Engineer: The surface our nanobody covers is a patch of helices and loops on ComFB, a competence protein from Actinomycetes.

The target sequence is MESADYLKRIDSLENEVASLKDVLLTLVGCVQYSADKPYDAYLCRMFLSNTERVNLTLILGGITTRLKGEKHSAKPKAPLADNASLMAAYDDEPMSVPEAIDLLSQVVGSANAAGVLTAFNQQYQNGLEFG

The starting binder is QVQLVESGGGLVQVGGSLRLSCVVSGSISSLFDVGWYRQAPGKRREMVADINGIGETAYAGSVKGRFTISRDNAKKTSYLQMNNVKPEDTGVYYCRLYRSNGYWGQGTQVTVSS

Structure prediction before any mutation:
Amino acid sequence: MESADYLKRIDSLENEVASLKDVLLTLVGCVQYSADKPYDAYLCRMFLSNTERVNLTLILGGITTRLKGEKHSAKPKAPLADNASLMAAYDDEPMSVPEAIDLLSQVVGSANAAGVLTAFNQQYQNGLEFG
Amino acid sequence: QVQLVESGGGLVQVGGSLRLSCVVSGSISSLFDVGWYRQAPGKRREMVADINGIGETAYAGSVKGRFTISRDNAKKTSYLQMNNVKPEDTGVYYCRLYRSNGYWGQGTQVTVSS
């Protein structure tokens, strides 16, 4: 297969990816302010990879457990244990809301931190109040 | 790979203005969340401002009301407008993406002179 053939295949794949992104943006418009699934709706506008989304969800789970003053039922193991932010979310000590926002700010930025935590709590009915 | 390039740094008088730019290039072609940080000599790198993919912003208290972060999605560029600059604003300014373990630019020097 010659280099020109590979370039044509890349071009075709890039066009297909662009088409899929257009469909996804239309779907985001339909669901982005969902009252039923506010966390999933929040994620739609962040365009995270699957790995990034999984890691964020685990971090939020750990933070939520600590905000509630509860003990973790399980902690991350290798290879997840290599993620410093994820391991910080799974410390045993209770966590304050400012500490949770600081940790999330390092992961998703300060502009997203409070919103994503609020959306996560709302969707999973964690009963936390942010003030 | 993704690259961030800051520009627009330089010498500026106290009370003056300066606009920094951060151009994002590479395989990331979609929306991104951008942060601006700065590091003064002998100090830790600190957050200055960030902006998410839908234009919501956050600012450090020391720059609120004086600096404005913005973005141009078509140009994959973030801007940091620095107004009424003070000597304590002197430092190397970095941009950052919060995607994929956090990409950093090389930094641009801002020096505020009397």

Numbering runs sequentially along each chain, with no antibody scheme. What touches what?

Analyst: The binder's CDR1 meets target Phe47 and Asn112, CDR2 covers Arg45 and Gly109 through Asn112, and CDR3 reaches Phe47, Glu52 and Gln106 through Gly109. All structures and outcomes here are computed predictions, untested by experiment. Each mutant is compared with the baseline, the best design so far.

Engineer: Is the L31F, Y98N, S100T mutant predicted to bind worse?

Analyst: Yes, worse. In the baseline, binder Leu31 rests on target Phe47, Tyr98 covers Val107 through Gly109, and Ser100 hydrogen-bonds to Glu52. The mutant cannot be placed reliably. Losing the ring at 98 may hurt, but no mutation is isolated.

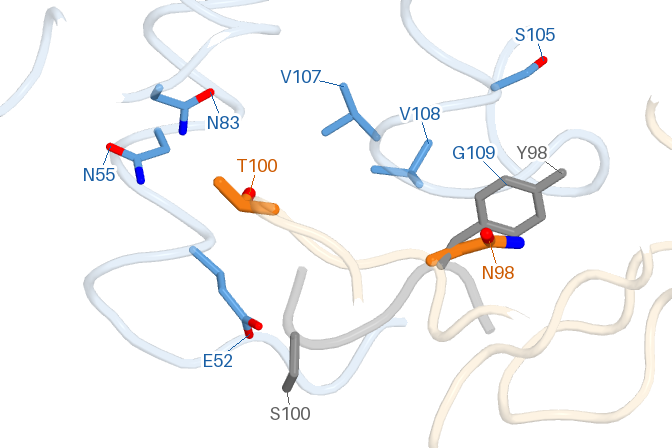
Y98N and S100T near target Glu52 and Val107 through Gly109, with old side chains gray, new ones orange and target residues blue. Dashes in these pictures mark polar contacts in a single prediction; some don't hold up in repeat predictions, and the text doesn't count them.

Engineer: Does D33K, N52D, Y98K retain less predicted affinity?

Analyst: Yes, less. Binder Asp33 and Asn52 both hydrogen-bond to target Asn112 in the baseline, and the mutant has no dependable pose. Changing both partners while putting a charge against the target's valines may be too much.

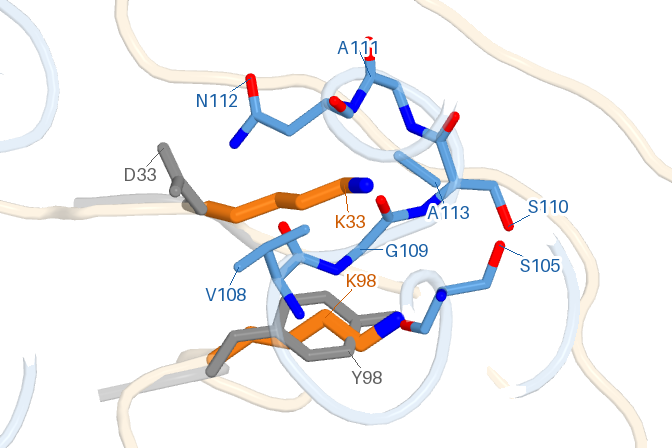
Y98K and D33K overlaid on the baseline pose, near target Val108, Gly109 and Asn112.

Engineer: Say we engineer in D50S. Predicted gain, loss, or no real change?

Analyst: Loss. Binder Asp50, in CDR2, lies against target Gly109 and Ser110, hydrogen-bonding to the Ser110 side chain and the backbone of Ser110 and Ala111. Serine alone leaves the pose uncertain, presumably because one short hydroxyl cannot replace a carboxylate that accepts several bonds.

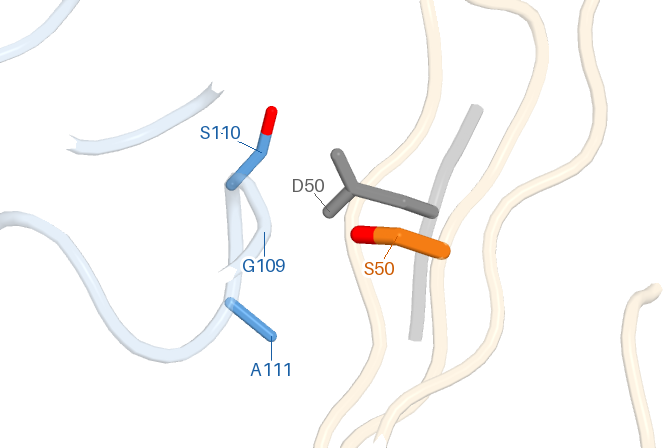
D50S beside target Gly109, Ser110 and Ala111.

Engineer: With N52S, E56W and Y98R, should we expect improvement?

Analyst: No, expect a decline. The binder gives up Asn52's amide against target Ala111 and Asn112, adds bulk at 56 near Arg45, and again trades the ring at 98 for a charge. No clear pose emerges to separate these effects.

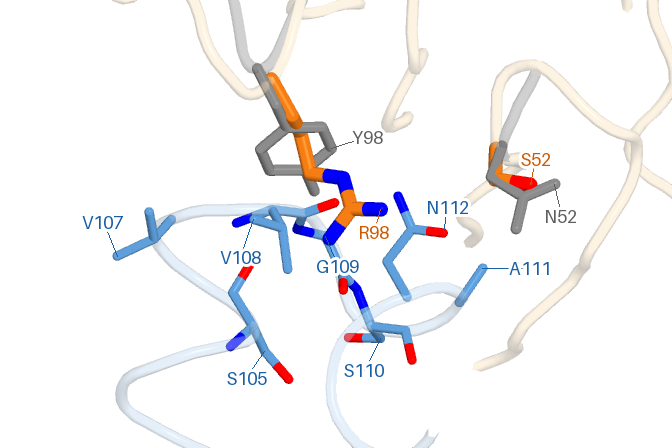
Y98R and N52S overlaid on the baseline pose, near target Val107 through Asn112.

Engineer: What happens to predicted binding with D33S?

Analyst: It improves, so this becomes the baseline. Serine in CDR1 keeps the hydrogen bond to target Asn112, and binder Ala58 gains contact with Ala111. A small, neutral side chain may make that bond without the cost of partly burying a charge.

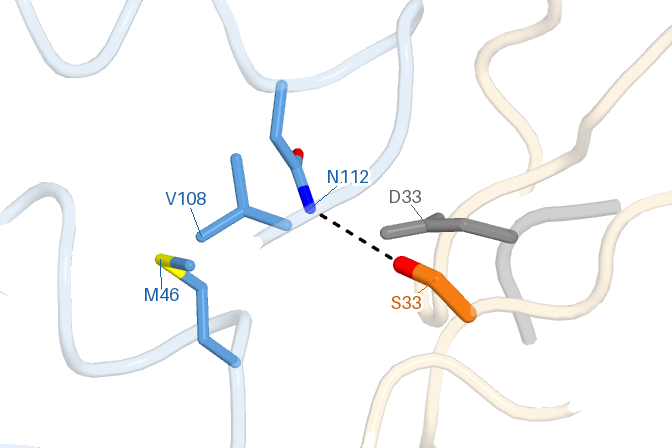
D33S near target Met46, Val108 and Asn112.

Engineer: Is predicted binding preserved with S30E, D50F, S100P?

Analyst: No, it is greatly reduced, with no trustworthy pose. Binder Ser30 only grazes target Lys21, so the other mutations are likelier causes. Phenylalanine cannot make Asp50's hydrogen bonds, and proline lacks both the hydroxyl and the backbone NH that Ser100 can offer target Glu52.

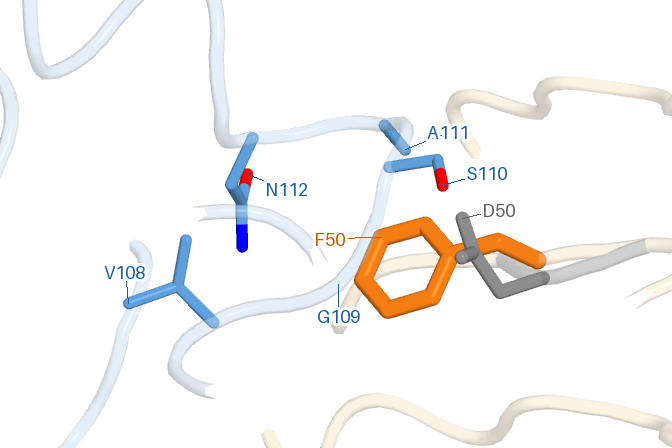
D50F overlaid on the baseline pose, near target Gly109 through Ala111.

Engineer: Is S33T, E56D, A58G predicted to bind worse?

Analyst: No, about equally, and the baseline stays. Binder Thr33 still bonds to target Asn112, and Asp56 keeps the salt bridge that Glu56 now makes with Arg45. Packing on Ser110 and Ala111 thins at binder 58, and Asn52 slips off Ala111, but the retained polar contacts seem sufficient.

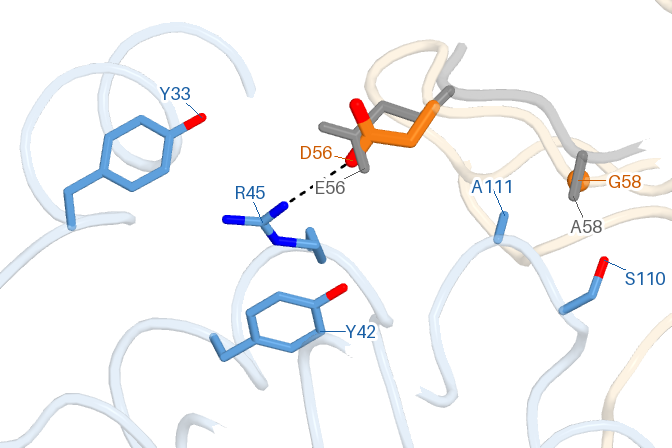
E56D and A58G near target Arg45, Ser110 and Ala111.

Engineer: Does F32Y, I54L, Y98F retain less predicted affinity?

Analyst: No, about the same, so we keep the baseline. Binder Tyr32 just brushes target Met46 and Phe47, and Leu54 lies on Arg45 as isoleucine does. Phe98 covers Gln106 through Gly109, adding Val107, which suggests the tyrosine hydroxyl is dispensable.

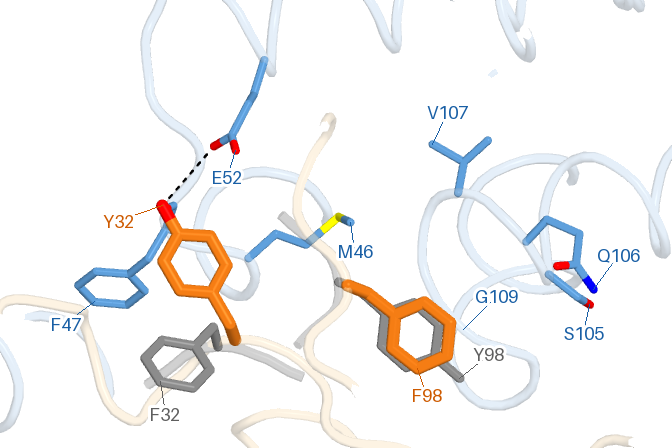
Y98F and F32Y near target Met46, Phe47, Gln106, Val107 and Gly109.

Engineer: Say we introduce S30W, T57I and R96T. Which way does the prediction go?

Analyst: Toward a loss. Binder Trp30 gains packing on target Lys21 and Phe47, while position 57 still only skims Ala111. But Thr96 loses the long arginine's hydrogen bond to the Gln106 backbone, and binder Ser100 loses a bond to Glu52. Those losses apparently outweigh the added surface.

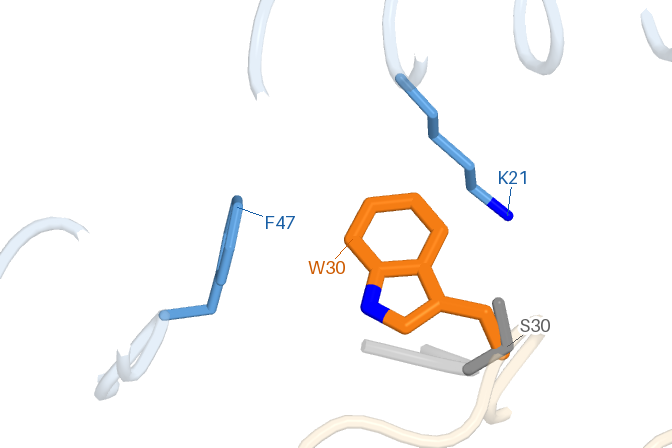
S30W beside target Lys21 and Phe47.

Engineer: Should we expect S29V, Y98F, S100D to improve the binder?

Analyst: Yes, improvement is expected, and all three enter the baseline. Binder position 29 stays off the target, Phe98 covers target Val107 through Gly109, and binder Ile28 picks up Glu14 and Val17. Asp100 keeps the backbone bond to target Glu52 but replaces a side-chain bond with a nearby like charge, and binder Arg99 loses its salt bridge there. The contacts don't readily explain this gain.

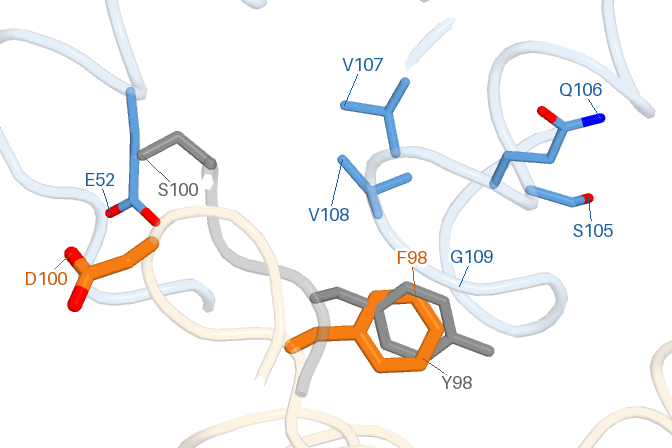
Y98F and S100D near target Glu52 and Ser105 through Gly109.

Engineer: What happens to predicted binding with V29S, L31M, G53T?

Analyst: It improves, giving a new baseline with Ser29 restored. Binder Thr53 hydrogen-bonds to the target's Arg45 backbone and leans on Phe47, where glycine makes no steady contact. Met31 keeps Phe47 but leaves Lys21. The pose shifts, restoring binder Arg99's salt bridge and dropping both Ile28's contacts and Ser33's bond to Asn112. Threonine's hydroxyl and methyl plausibly suit this mixed site, though its effect is not isolated.

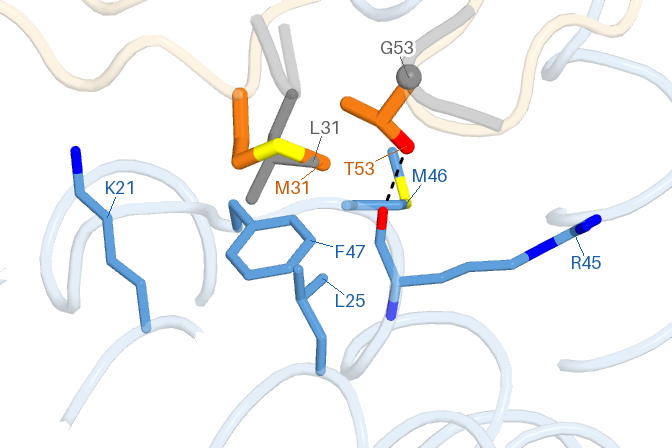
L31M and G53T near target Lys21, Arg45, Met46 and Phe47.

Engineer: Is predicted binding preserved with T53N, E56D, D100S?

Analyst: No, it is reduced. Binder Asn53 bonds to the backbone of target Arg45 and Met46, Ser100 regains its side-chain bond to Glu52, and Ser33 reconnects with Asn112. However, binder 53 and Met31 both leave Phe47, though Phe32 moves onto it, and the shorter Asp56 misses Arg45 this time. Extra hydrogen bonds seem not to compensate.

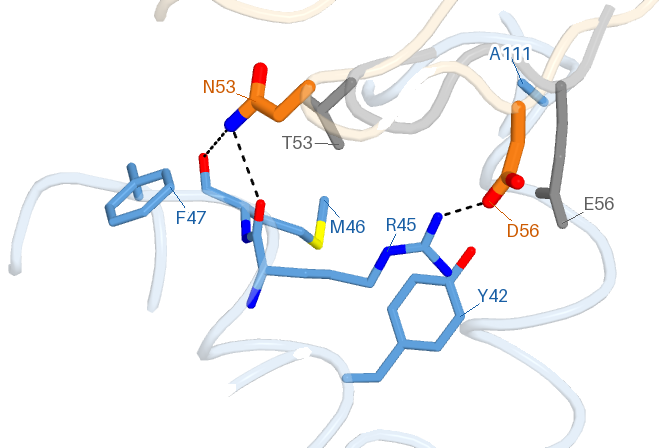
T53N and E56D near target Arg45, Met46, Phe47 and Ala111.

Engineer: Is S30T, E56G, D100S predicted to bind worse?

Analyst: Yes, far worse. Binder Thr30 loses a faint touch on target Lys21, and Gly56 cannot form the salt bridge with Arg45. Ser100 again bonds to Glu52, to no apparent benefit. This mutant and the previous one both lose the bridge and Asp100, so either loss could matter.

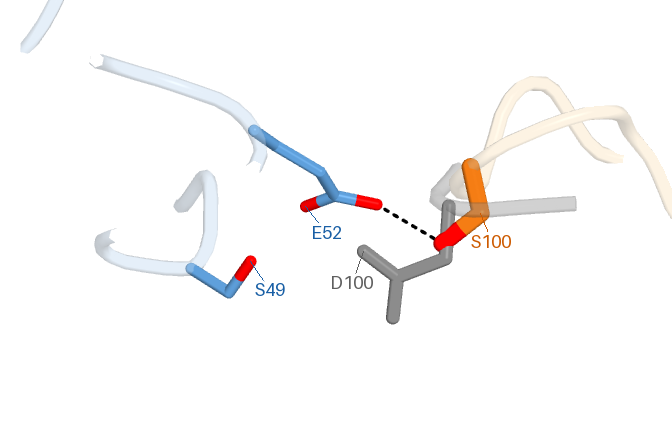
D100S near target Ser49 and Glu52.

Engineer: Does D50T, A58T, R99N retain less predicted affinity?

Analyst: Yes, much less, and its placement is unreliable. The binder loses Asp50's carboxylate and adds bulk at 58 beside target Ser110 and Ala111. Asparagine also lacks the charge and reach that let Arg99 pair with target Glu52 while bonding to the Phe47 backbone. Two anchors are probably disrupted together.

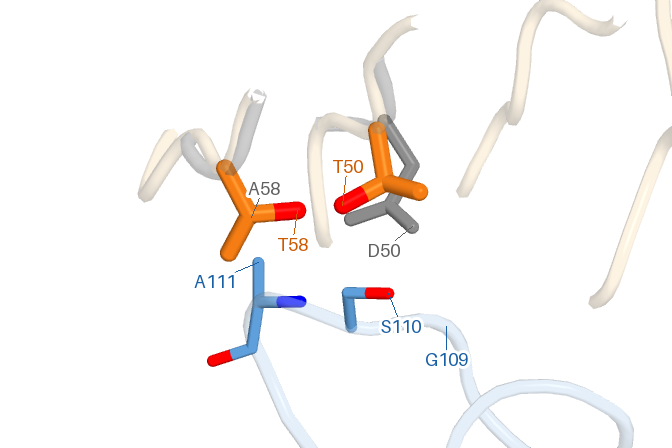
D50T and A58T overlaid on the baseline pose, near target Gly109 through Ala111.

Engineer: Say we build in M31Y, N52W and T53E. Predicted gain, loss, or neither?

Analyst: A large loss, with no credible pose. Tryptophan may crowd binder Asn52's site against target Ala111 and Asn112. Around target Phe47, a bulky tyrosine and a charged glutamate replace the binder's methionine and threonine. Any of these could contribute.

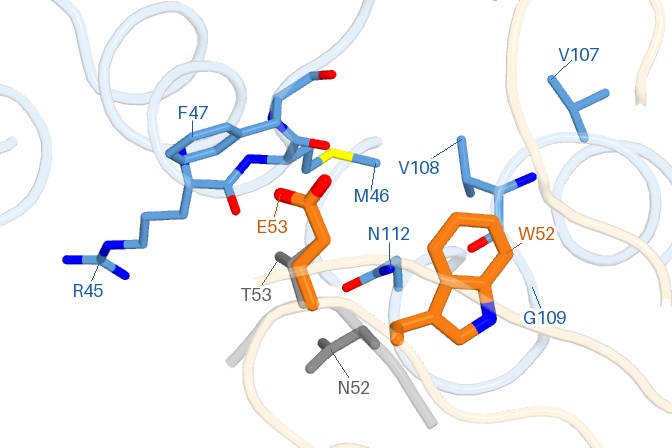
N52W and T53E near target Arg45, Phe47 and Asn112.

Engineer: With S33Y, F98Y and D100R, should we expect improvement?

Analyst: No, expect a steep decline. Binder Tyr33 presses on target Val108, which serine scarcely reaches, while Tyr98 keeps only Gly109 of the four residues phenylalanine covers. Arg100 retains the backbone bond to Glu52 but forms no salt bridge, despite its opposite charge. Since tyrosine works at 98 in earlier baselines, the new ring at 33 may be displacing it.

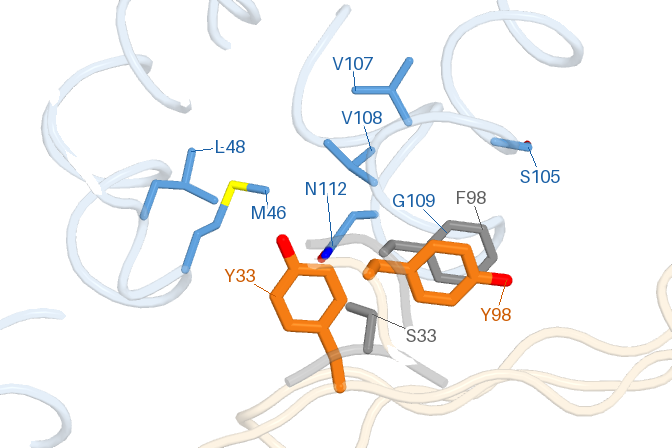
F98Y and S33Y near target Val107 through Gly109 and Asn112.

Engineer: What happens to predicted binding with M31G, S33D, T53N?

Analyst: It deteriorates. Binder Asp33 bonds to target Asn112, and Asn53 keeps both the Arg45 backbone bond and the Phe47 contact. Gly31 has little hold on Phe47, though binder Ser30 moves in. Lost hydrophobic packing may matter, as may the return of Asp33, which fares worse than serine when compared alone.

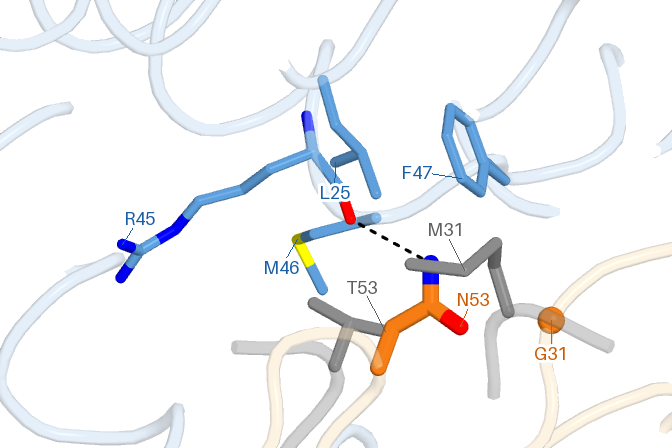
T53N and M31G near target Leu25, Arg45, Met46 and Phe47.

Engineer: Which design comes out best overall?

Analyst: The one carrying L31M, D33S, G53T, Y98F and S100D. It is predicted to bind far better than the start, with moderate confidence in the interface.

Its sequence is QVQLVESGGGLVQVGGSLRLSCVVSGSISSMFSVGWYRQAPGKRREMVADINTIGETAYAGSVKGRFTISRDNAKKTSYLQMNNVKPEDTGVYYCRLFRDNGYWGQGTQVTVSS

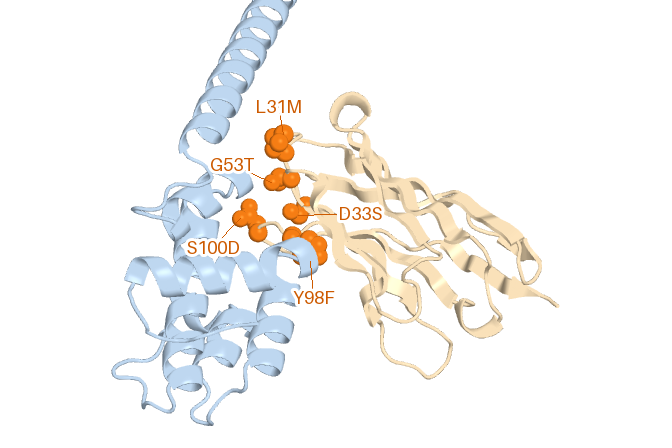
The final complex, with the target pale blue, the binder pale orange and side chains that differ from the start as orange spheres.

Engineer: So what does this target want from a binder?

Analyst: The predictions favor a polar grip on target Ser110 through Asn112, made by binder Asp50 and Asn52, with a small, neutral serine or threonine at 33. Asp50 has the most direct support, since most other positions change only in combination.

They also favor an aromatic ring at binder 98 over target Gln106 through Gly109, and Met31 and Thr53 against Phe47. Target Arg45 suits a backbone bond from Thr53, an aliphatic side chain at 54 and an acid at 56, where glutamate holds the salt bridge more consistently. Binder Arg96 and Arg99 reach the target's backbone, with Arg99 also pairing with Glu52. Asp100 belongs to the best design despite its like charge, for unclear reasons.

The predictions argue against replacing Asp50, shortening either arginine, dropping the acid at 56, adding bulky rings at 33 or 52, or swapping the ring at 98 for a polar or charged side chain.